Replacements in a minibinder against a class I SAM-dependent methyltransferase

The target is a class I SAM-dependent methyltransferase from Verrucomicrobiae.

Target sequence: MTDEEPASDGRNEQNKSAWDSLYAQTDGPVWGDPIPFVKEFAEKLAEQFSADSKLLDAAAGEGRHTPLLIDLPGETYACDGAEHALEKLQTLSDNLKTRLCDLSETGFEDGQFDFVLLIDTIETLPNVEKGMAEMNRILKPGGLLLCNIPGEEDNIAGENMEDCGVPDEDSYWYDDRYYYRFFEEEEAIQMVNAAGFSVVENVMRTWTEKPHPHFREKEHDHTSRVFLLKKRG

Starting binder sequence: MSIKERIKKFFEENGSYEALELFKELVKYGDEEDLEKFERMFKIYVAYLEKKKDKLSPEEYEKLVKKVLRRFKRALERYLKKAEERR

The two are predicted to dock like this:
Amino acid sequence: MTDEEPASDGRNEQNKSAWDSLYAQTDGPVWGDPIPFVKEFAEKLAEQFSADSKLLDAAAGEGRHTPLLIDLPGETYACDGAEHALEKLQTLSDNLKTRLCDLSETGFEDGQFDFVLLIDTIETLPNVEKGMAEMNRILKPGGLLLCNIPGEEDNIAGENMEDCGVPDEDSYWYDDRYYYRFFEEEEAIQMVNAAGFSVVENVMRTWTEKPHPHFREKEHDHTSRVFLLKKRG
Amino acid sequence: MSIKERIKKFFEENGSYEALELFKELVKYGDEEDLEKFERMFKIYVAYLEKKKDKLSPEEYEKLVKKVLRRFKRALERYLKKAEERR
């Protein structure tokens, strides 16, 4: 047996605490309206789902995109690791099934979902490989995952970034408290393939965000690589 | 050789004159805490490069060195910006 990983190096715990505190201190929405590409893809995929479909908004935060899934055929679930985000999620709809969960171990069953949404999340996961494996596990064979994976072309990369000091990860602390990792296109493709996905679509999207209270308090643009992925097998 | 001399030599050997000048400015104008952070980062990243040198093709190694140099430059730019804002 090799050395076991330390119980915690603090990065995962610090990051989770920072996100939960953000939701705790903000009375209104942090994030605002749904991102245009999420709406675009939800509409494009709508005919693939039926009343028997199960759809998950993973790491949903306060539910910025969750209504897009509720409007699709099927049962909608949402989960987040931040307790204060979950509180906001629970108020969205009587028909929404919510869970407090760690993305590396969600507690959902193998092959439970036809579709998983994972937006603005991959770049924030210190244990991204475990998170991606969990997304694969909970999807049915042939199930779909919609996510975005930003690289350094996103303008947040130029702001308030302290290098994490991990040479084989392009990772940083944003504003000294939020973990962020950037991926080059080839790296992102290799990662999703290694997690058991094939790439159905791979496109760049750019959009404008309104100020985010207590997080990024100026209007700003985002550019991110959007993947539509399919679980192999 | 001192850590500062090792850093300057590393940038010179890799033709990274912009990063070299940023480092000289950090030594002259930067906060001591930030300089120490950069020196620790340098040691970690160069040790990583040394471990990888014999395990990668020359082309793969060159790409890795370029990535490390980019991260050094970003860190230097950030620390110098912090020092300027304090003046």

All structures and outcomes here are computed predictions, and none rests on a measured affinity.

The first variant makes two replacements on binder helix 4, R70K and Y79E. R70 forms a salt bridge with target E152, and Y79 hydrogen-bonds to target E162. If tested, this pair should come out about level with the starting design. K70 keeps the salt bridge, while E79 puts a negative charge beside E162 at surprisingly little apparent cost. The starting sequence remains the working design.

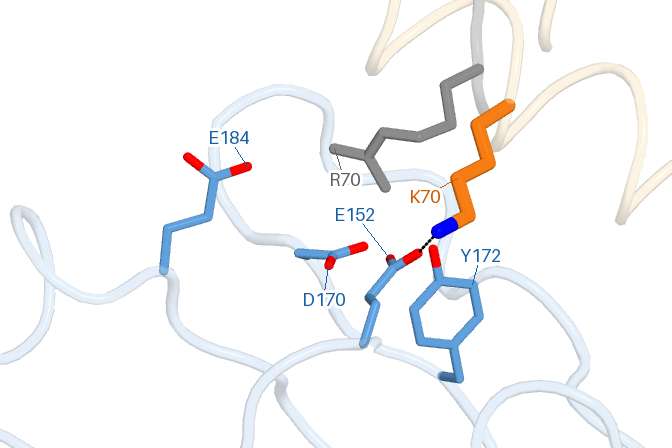
R70K near target E152, D170 and E184, with the old side chain gray, the new one orange and target residues blue. Each close-up shows one of several predicted models, with close polar atoms joined by dashes; some don't hold up in repeat predictions, and the text doesn't count them.

Next come K37F, M41D and Y79K. On binder helix 3, K37 grazes target E162 and M41 rests against target D163, while Y79 has its hydrogen bond to E162. With these replacements, the predicted interaction is undermined. F37 finds no lasting contact, and although K79 pairs with E162, binder Y45 loses a hydrogen bond to the target backbone and R70 loses its salt bridge. Repulsion between D41 and D163 is a plausible cause.

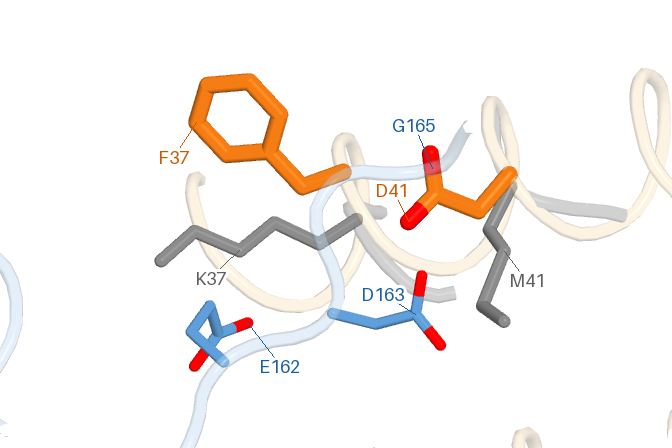
M41D and K37F beside target E162, D163 and G165.

Another variant combines M41Y, K67F and R71H. M41 lies against target D163 and K67 pairs with target E184. R71 bridges to D163 and hydrogen-bonds to the target backbone at V166, P167 and E169. If these are introduced, the predicted verdict for binding is severe impairment. The binder can no longer be placed reliably. Histidine lacks arginine's reach and is mostly uncharged, which may explain this, though the two new aromatic rings could contribute.

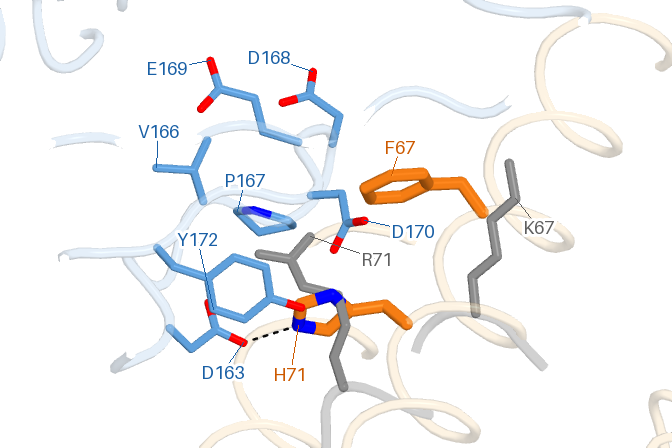
R71H and K67F with target D163 and the loop from V166 to D170.

I44M and K67I alter a contact with target P167 and the salt bridge to target E184, respectively. In terms of predicted binding, they are a large step backward from the working design. M44 lies against target G165, I67 only brushes P167, and binder R70 picks up E184. That substitute bridge apparently cannot make up for the loss of the lysine, the isoleucine's fit against proline, or both.

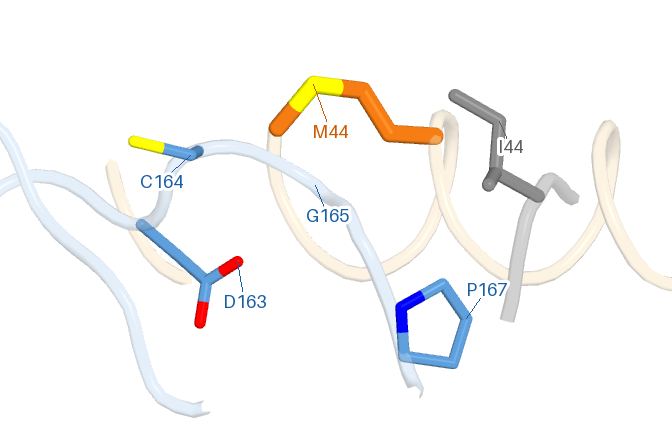
I44M near target G165 and P167.

K37S and R70G replace the lysine that grazes target E162 and the arginine paired with target E152. Introduced into the working design, they produce a predicted loss in binding. Neither new residue keeps a steady hold on the target. The missing salt bridge is a likely reason, and glycine may also loosen helix 4.

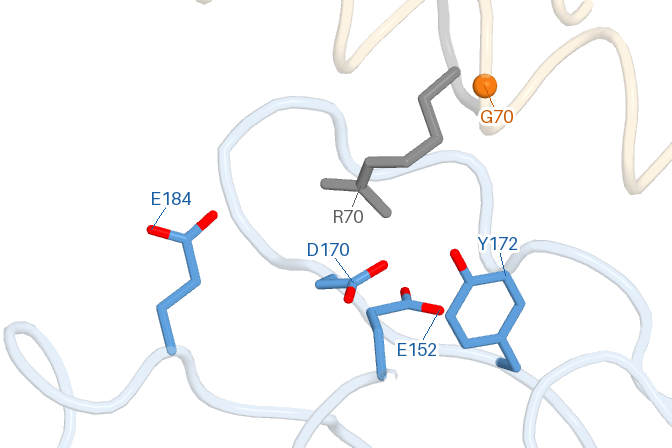
R70G with target E152, D170 and E184.

I44V, Y45E and Y48A all fall on helix 3. I44 touches target P167, and Y48 covers P167 and D168. Y45 lies along target G165, V166 and P167, hydrogen-bonding to D163 and the V166 backbone. If tested, this variant should fall far behind the working design. No dependable binding arrangement emerges, probably because smaller side chains strip away the surface supporting the target loop while a new carboxylate faces an acidic patch.

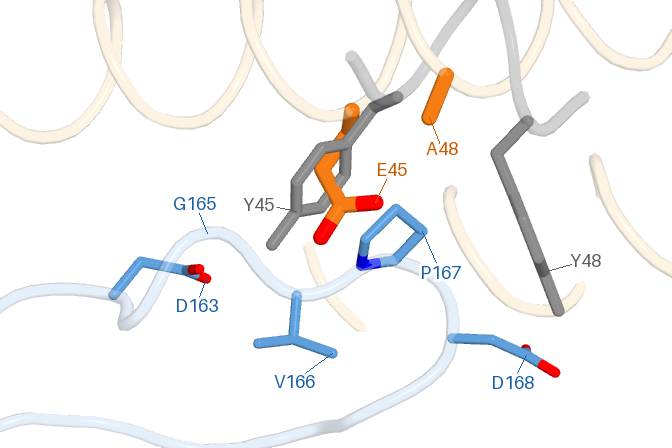
Y45E and Y48A alongside target D163 and G165 through D168.

The next variant carries Y45F and R78Y. Y45 has the loop contacts and hydrogen bonds just described, and R78 lies across target N160, M161 and E162, with salt bridges to E162 and D176. With these replacements, the modelled interaction is reinforced. F45 still covers G165 through P167, and Y78 still covers N160 through E162, though their polar links are gone. Binder K67 and R71 now touch target D170, and K67 gives up E184. Ring packing seems to serve these sites well, but neither replacement can be credited alone. Both enter the working design.

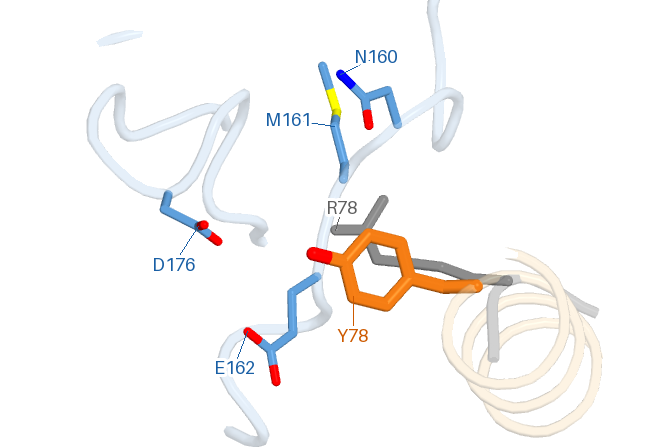
R78Y with target N160, M161, E162 and D176.

On this background come K63D, R71L and Y78W. K63 pairs with target E184 and E186, and Y78 covers target N160 through E162. R71 now bridges to both D163 and D170 on the target while holding the loop backbone. If these are introduced, the expected verdict for binding is heavy impairment. The binder's position becomes uncertain. Leucine can supply none of R71's polar bonds, and D63 reverses a charge facing glutamates, so either could be responsible, as could the bulkier tryptophan.

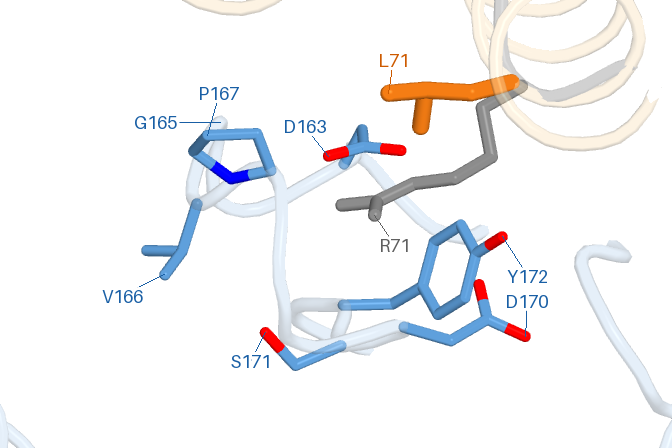
R71L, with the variant laid onto the earlier design's pose, near target D163, V166, P167 and D170.

I44D, R71Y and Y78H change the contact with target P167, the arginine holding the target loop, and the ring over target N160 through E162. For predicted binding, this is a long step backward. There is no trustworthy complex to inspect, but tyrosine seems unlikely to reproduce arginine's charged network, and aspartate is a poor partner for a proline ring.

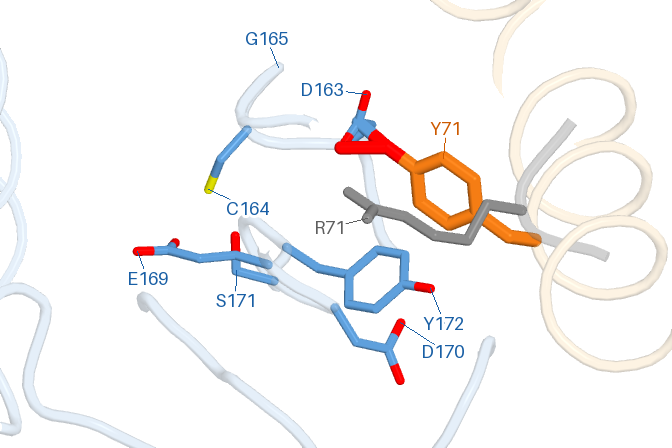
R71Y among target D163, E169, D170 and Y172.

I44L is then paired with R74Y. I44 sits against target P167, while R74 forms a salt bridge with target E152 and a hydrogen bond to target Y172. Introduced into the working design, the pair produces essentially no net change in predicted binding. L44 only skims G165 and P167, Y74 settles against target A157 and G158, and binder K67 regains E184. New packing may offset weakened contacts elsewhere. Neither replacement is carried forward from this variant.

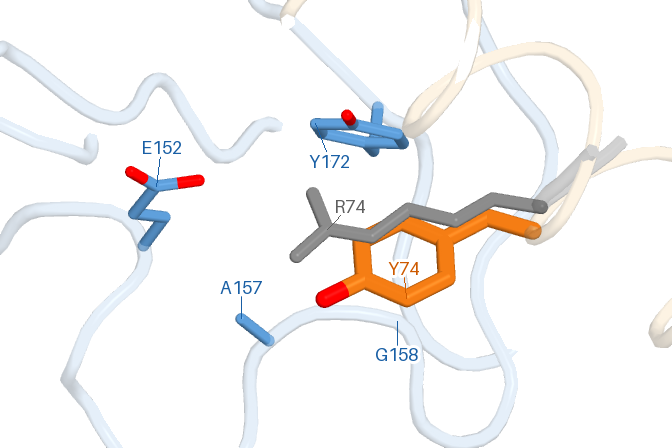
R74Y with target E152, A157, G158 and Y172.

M41R, F45S and Y48T return to helix 3, where M41 meets target D163, F45 covers G165 through P167, and Y48 covers P167 and D168. If tested, they should come out far behind the working design. The prediction gives no convincing placement. Small polar side chains probably cannot support the loop as the rings do, whatever attraction R41 might offer D163.

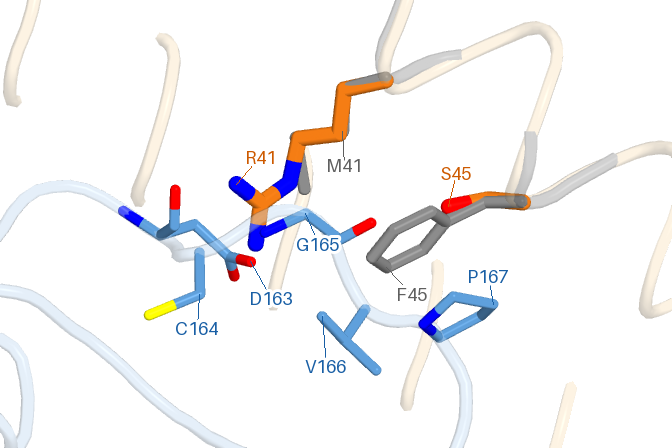
M41R and F45S, with the variant superposed on the earlier design's pose, beside target D163 through P167.

R71V and R74I exchange two arginines for branched hydrophobic residues. R71 engages target D163, D170 and the backbone between them, and R74 engages target E152 and Y172. With this pair, the predicted interaction is badly undermined. No well-defined complex remains, presumably because the target's carboxylates and backbone carbonyls lose their partners.

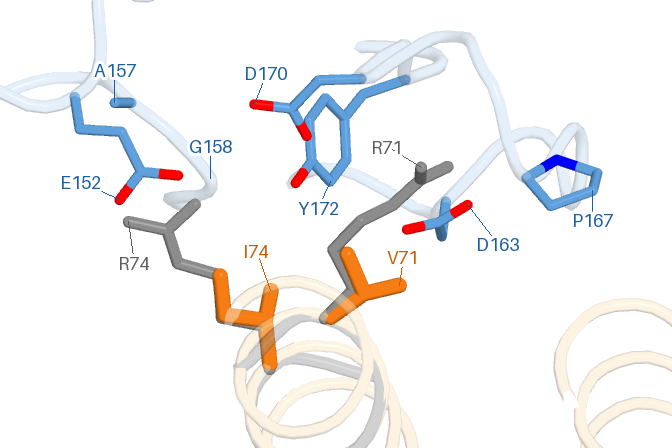
R71V and R74I, with the variant laid onto the earlier design's pose, near target E152, D163, D170 and Y172.

R71Q and R74A replace the same arginines, with the same target contacts, by a polar residue and a small one. If they are introduced, the computed verdict for binding is again severe impairment. The binder's placement is unreliable even though glutamine can donate hydrogen bonds. Since R74 can give way to tyrosine without an overall loss, suspicion falls mainly on the missing charge and reach of R71.

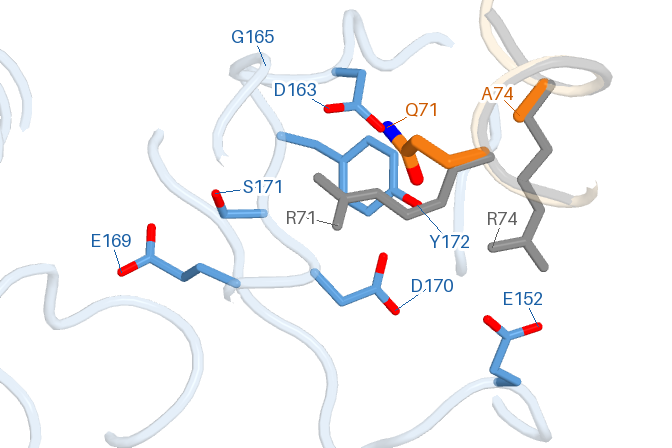
R71Q and R74A near target E152, D163, D170 and Y172.

G30A, M41L and R74Y come together next. G30 sits in a binder loop with no persistent target contact, M41 rests on target D163, and R74 engages target E152 and Y172. In terms of predicted binding, this is an improvement over the working design. A30 still has no steady contact, L41 keeps D163, and Y74 lies against target Y172 as well as A157 and G158. Binder K67 recovers E184, while F45 slips off target V166. Fuller packing of Y74, this time with I44 intact, may be the reason, though L41 or a stiffer loop at A30 could also matter. All three join the working design.

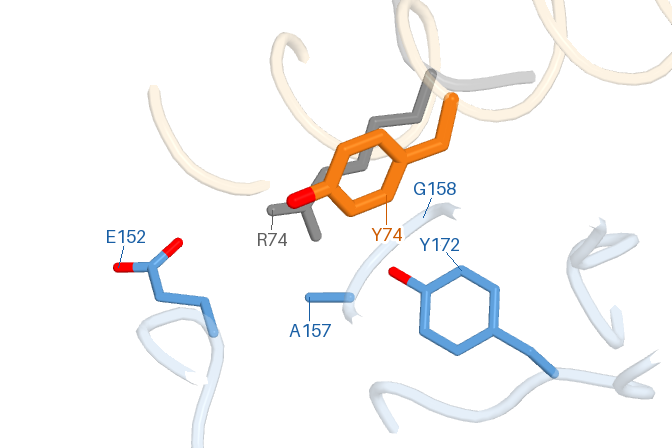
R74Y beside target E152, A157, G158 and Y172.

R70D, Y78N and Y79H all lie on helix 4. R70 now bridges to target E152 and D170, Y78 covers target N160 through E162 and hydrogen-bonds to D176, and Y79 leans on E162 and hydrogen-bonds to it. Introduced into the working design, they produce a large predicted loss in binding. D70 disengages, N78 makes only a hydrogen bond to the M161 backbone, and H79 scarcely reaches E162. Binder R71 loses D170 and Y74 loses A157, although binder K82 gains a bridge to D176. Charge reversal and reduced aromatic packing probably both contribute.

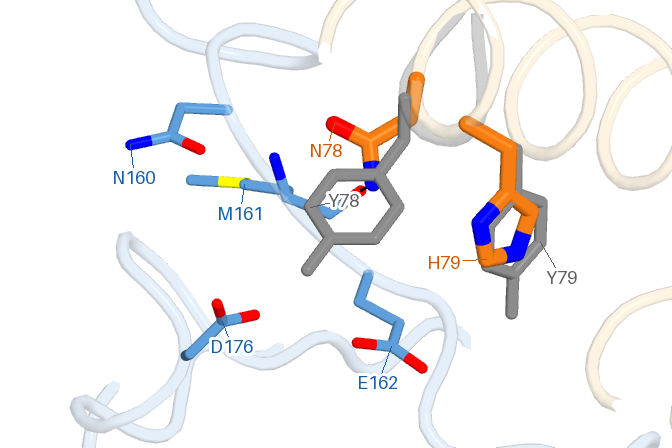
Y78N and Y79H with target N160, M161, E162 and D176.

The best design overall carries G30A, M41L, Y45F, R74Y and R78Y. It is predicted to bind better than the start, with a confidently modelled interface.

Final binder sequence: MSIKERIKKFFEENGSYEALELFKELVKYADEEDLEKFERLFKIFVAYLEKKKDKLSPEEYEKLVKKVLRRFKYALEYYLKKAEERR

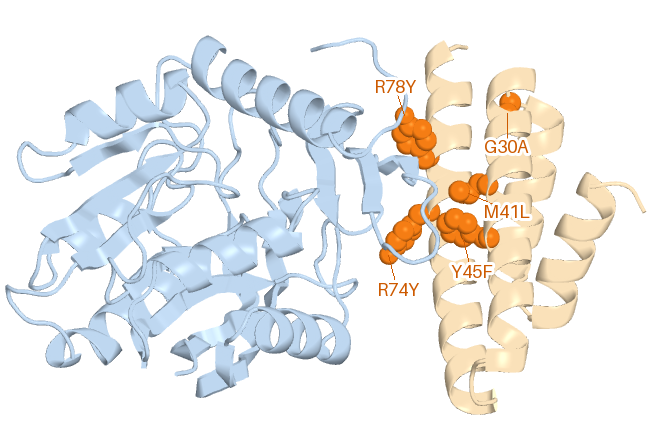
The whole final complex, with the target pale blue, the binder pale orange and side chains that differ from the start as orange spheres.

The predictions favor a binder that meets this acidic surface with well-placed positive charges surrounded by aromatic packing. Binder R71 appears central, joining target D163 and D170 to backbone contacts in the intervening loop. Every variant that replaces it fares far worse, although none changes it alone. Nearby, the predictions favor lysine at binder position 67 for target E184, and arginine or lysine at 70 for target E152.

On helix 3, the favored set is L41 against target D163, with I44, F45 and Y48 gathered around target P167; the hydroxyl at 45 appears dispensable. On helix 4, tyrosines at 74 and 78 can take over from salt-bridging arginines, the first against target A157, G158 and Y172 and the second across N160 through E162. Y79 adds a contact with target E162 but seems more tolerant of change. The predictions argue against combinations that shrink the rings at binder positions 45, 48 or 78, remove the positive charge at 67, 70 or 71, or put acidic side chains at 41, 44, 45, 63 or 70.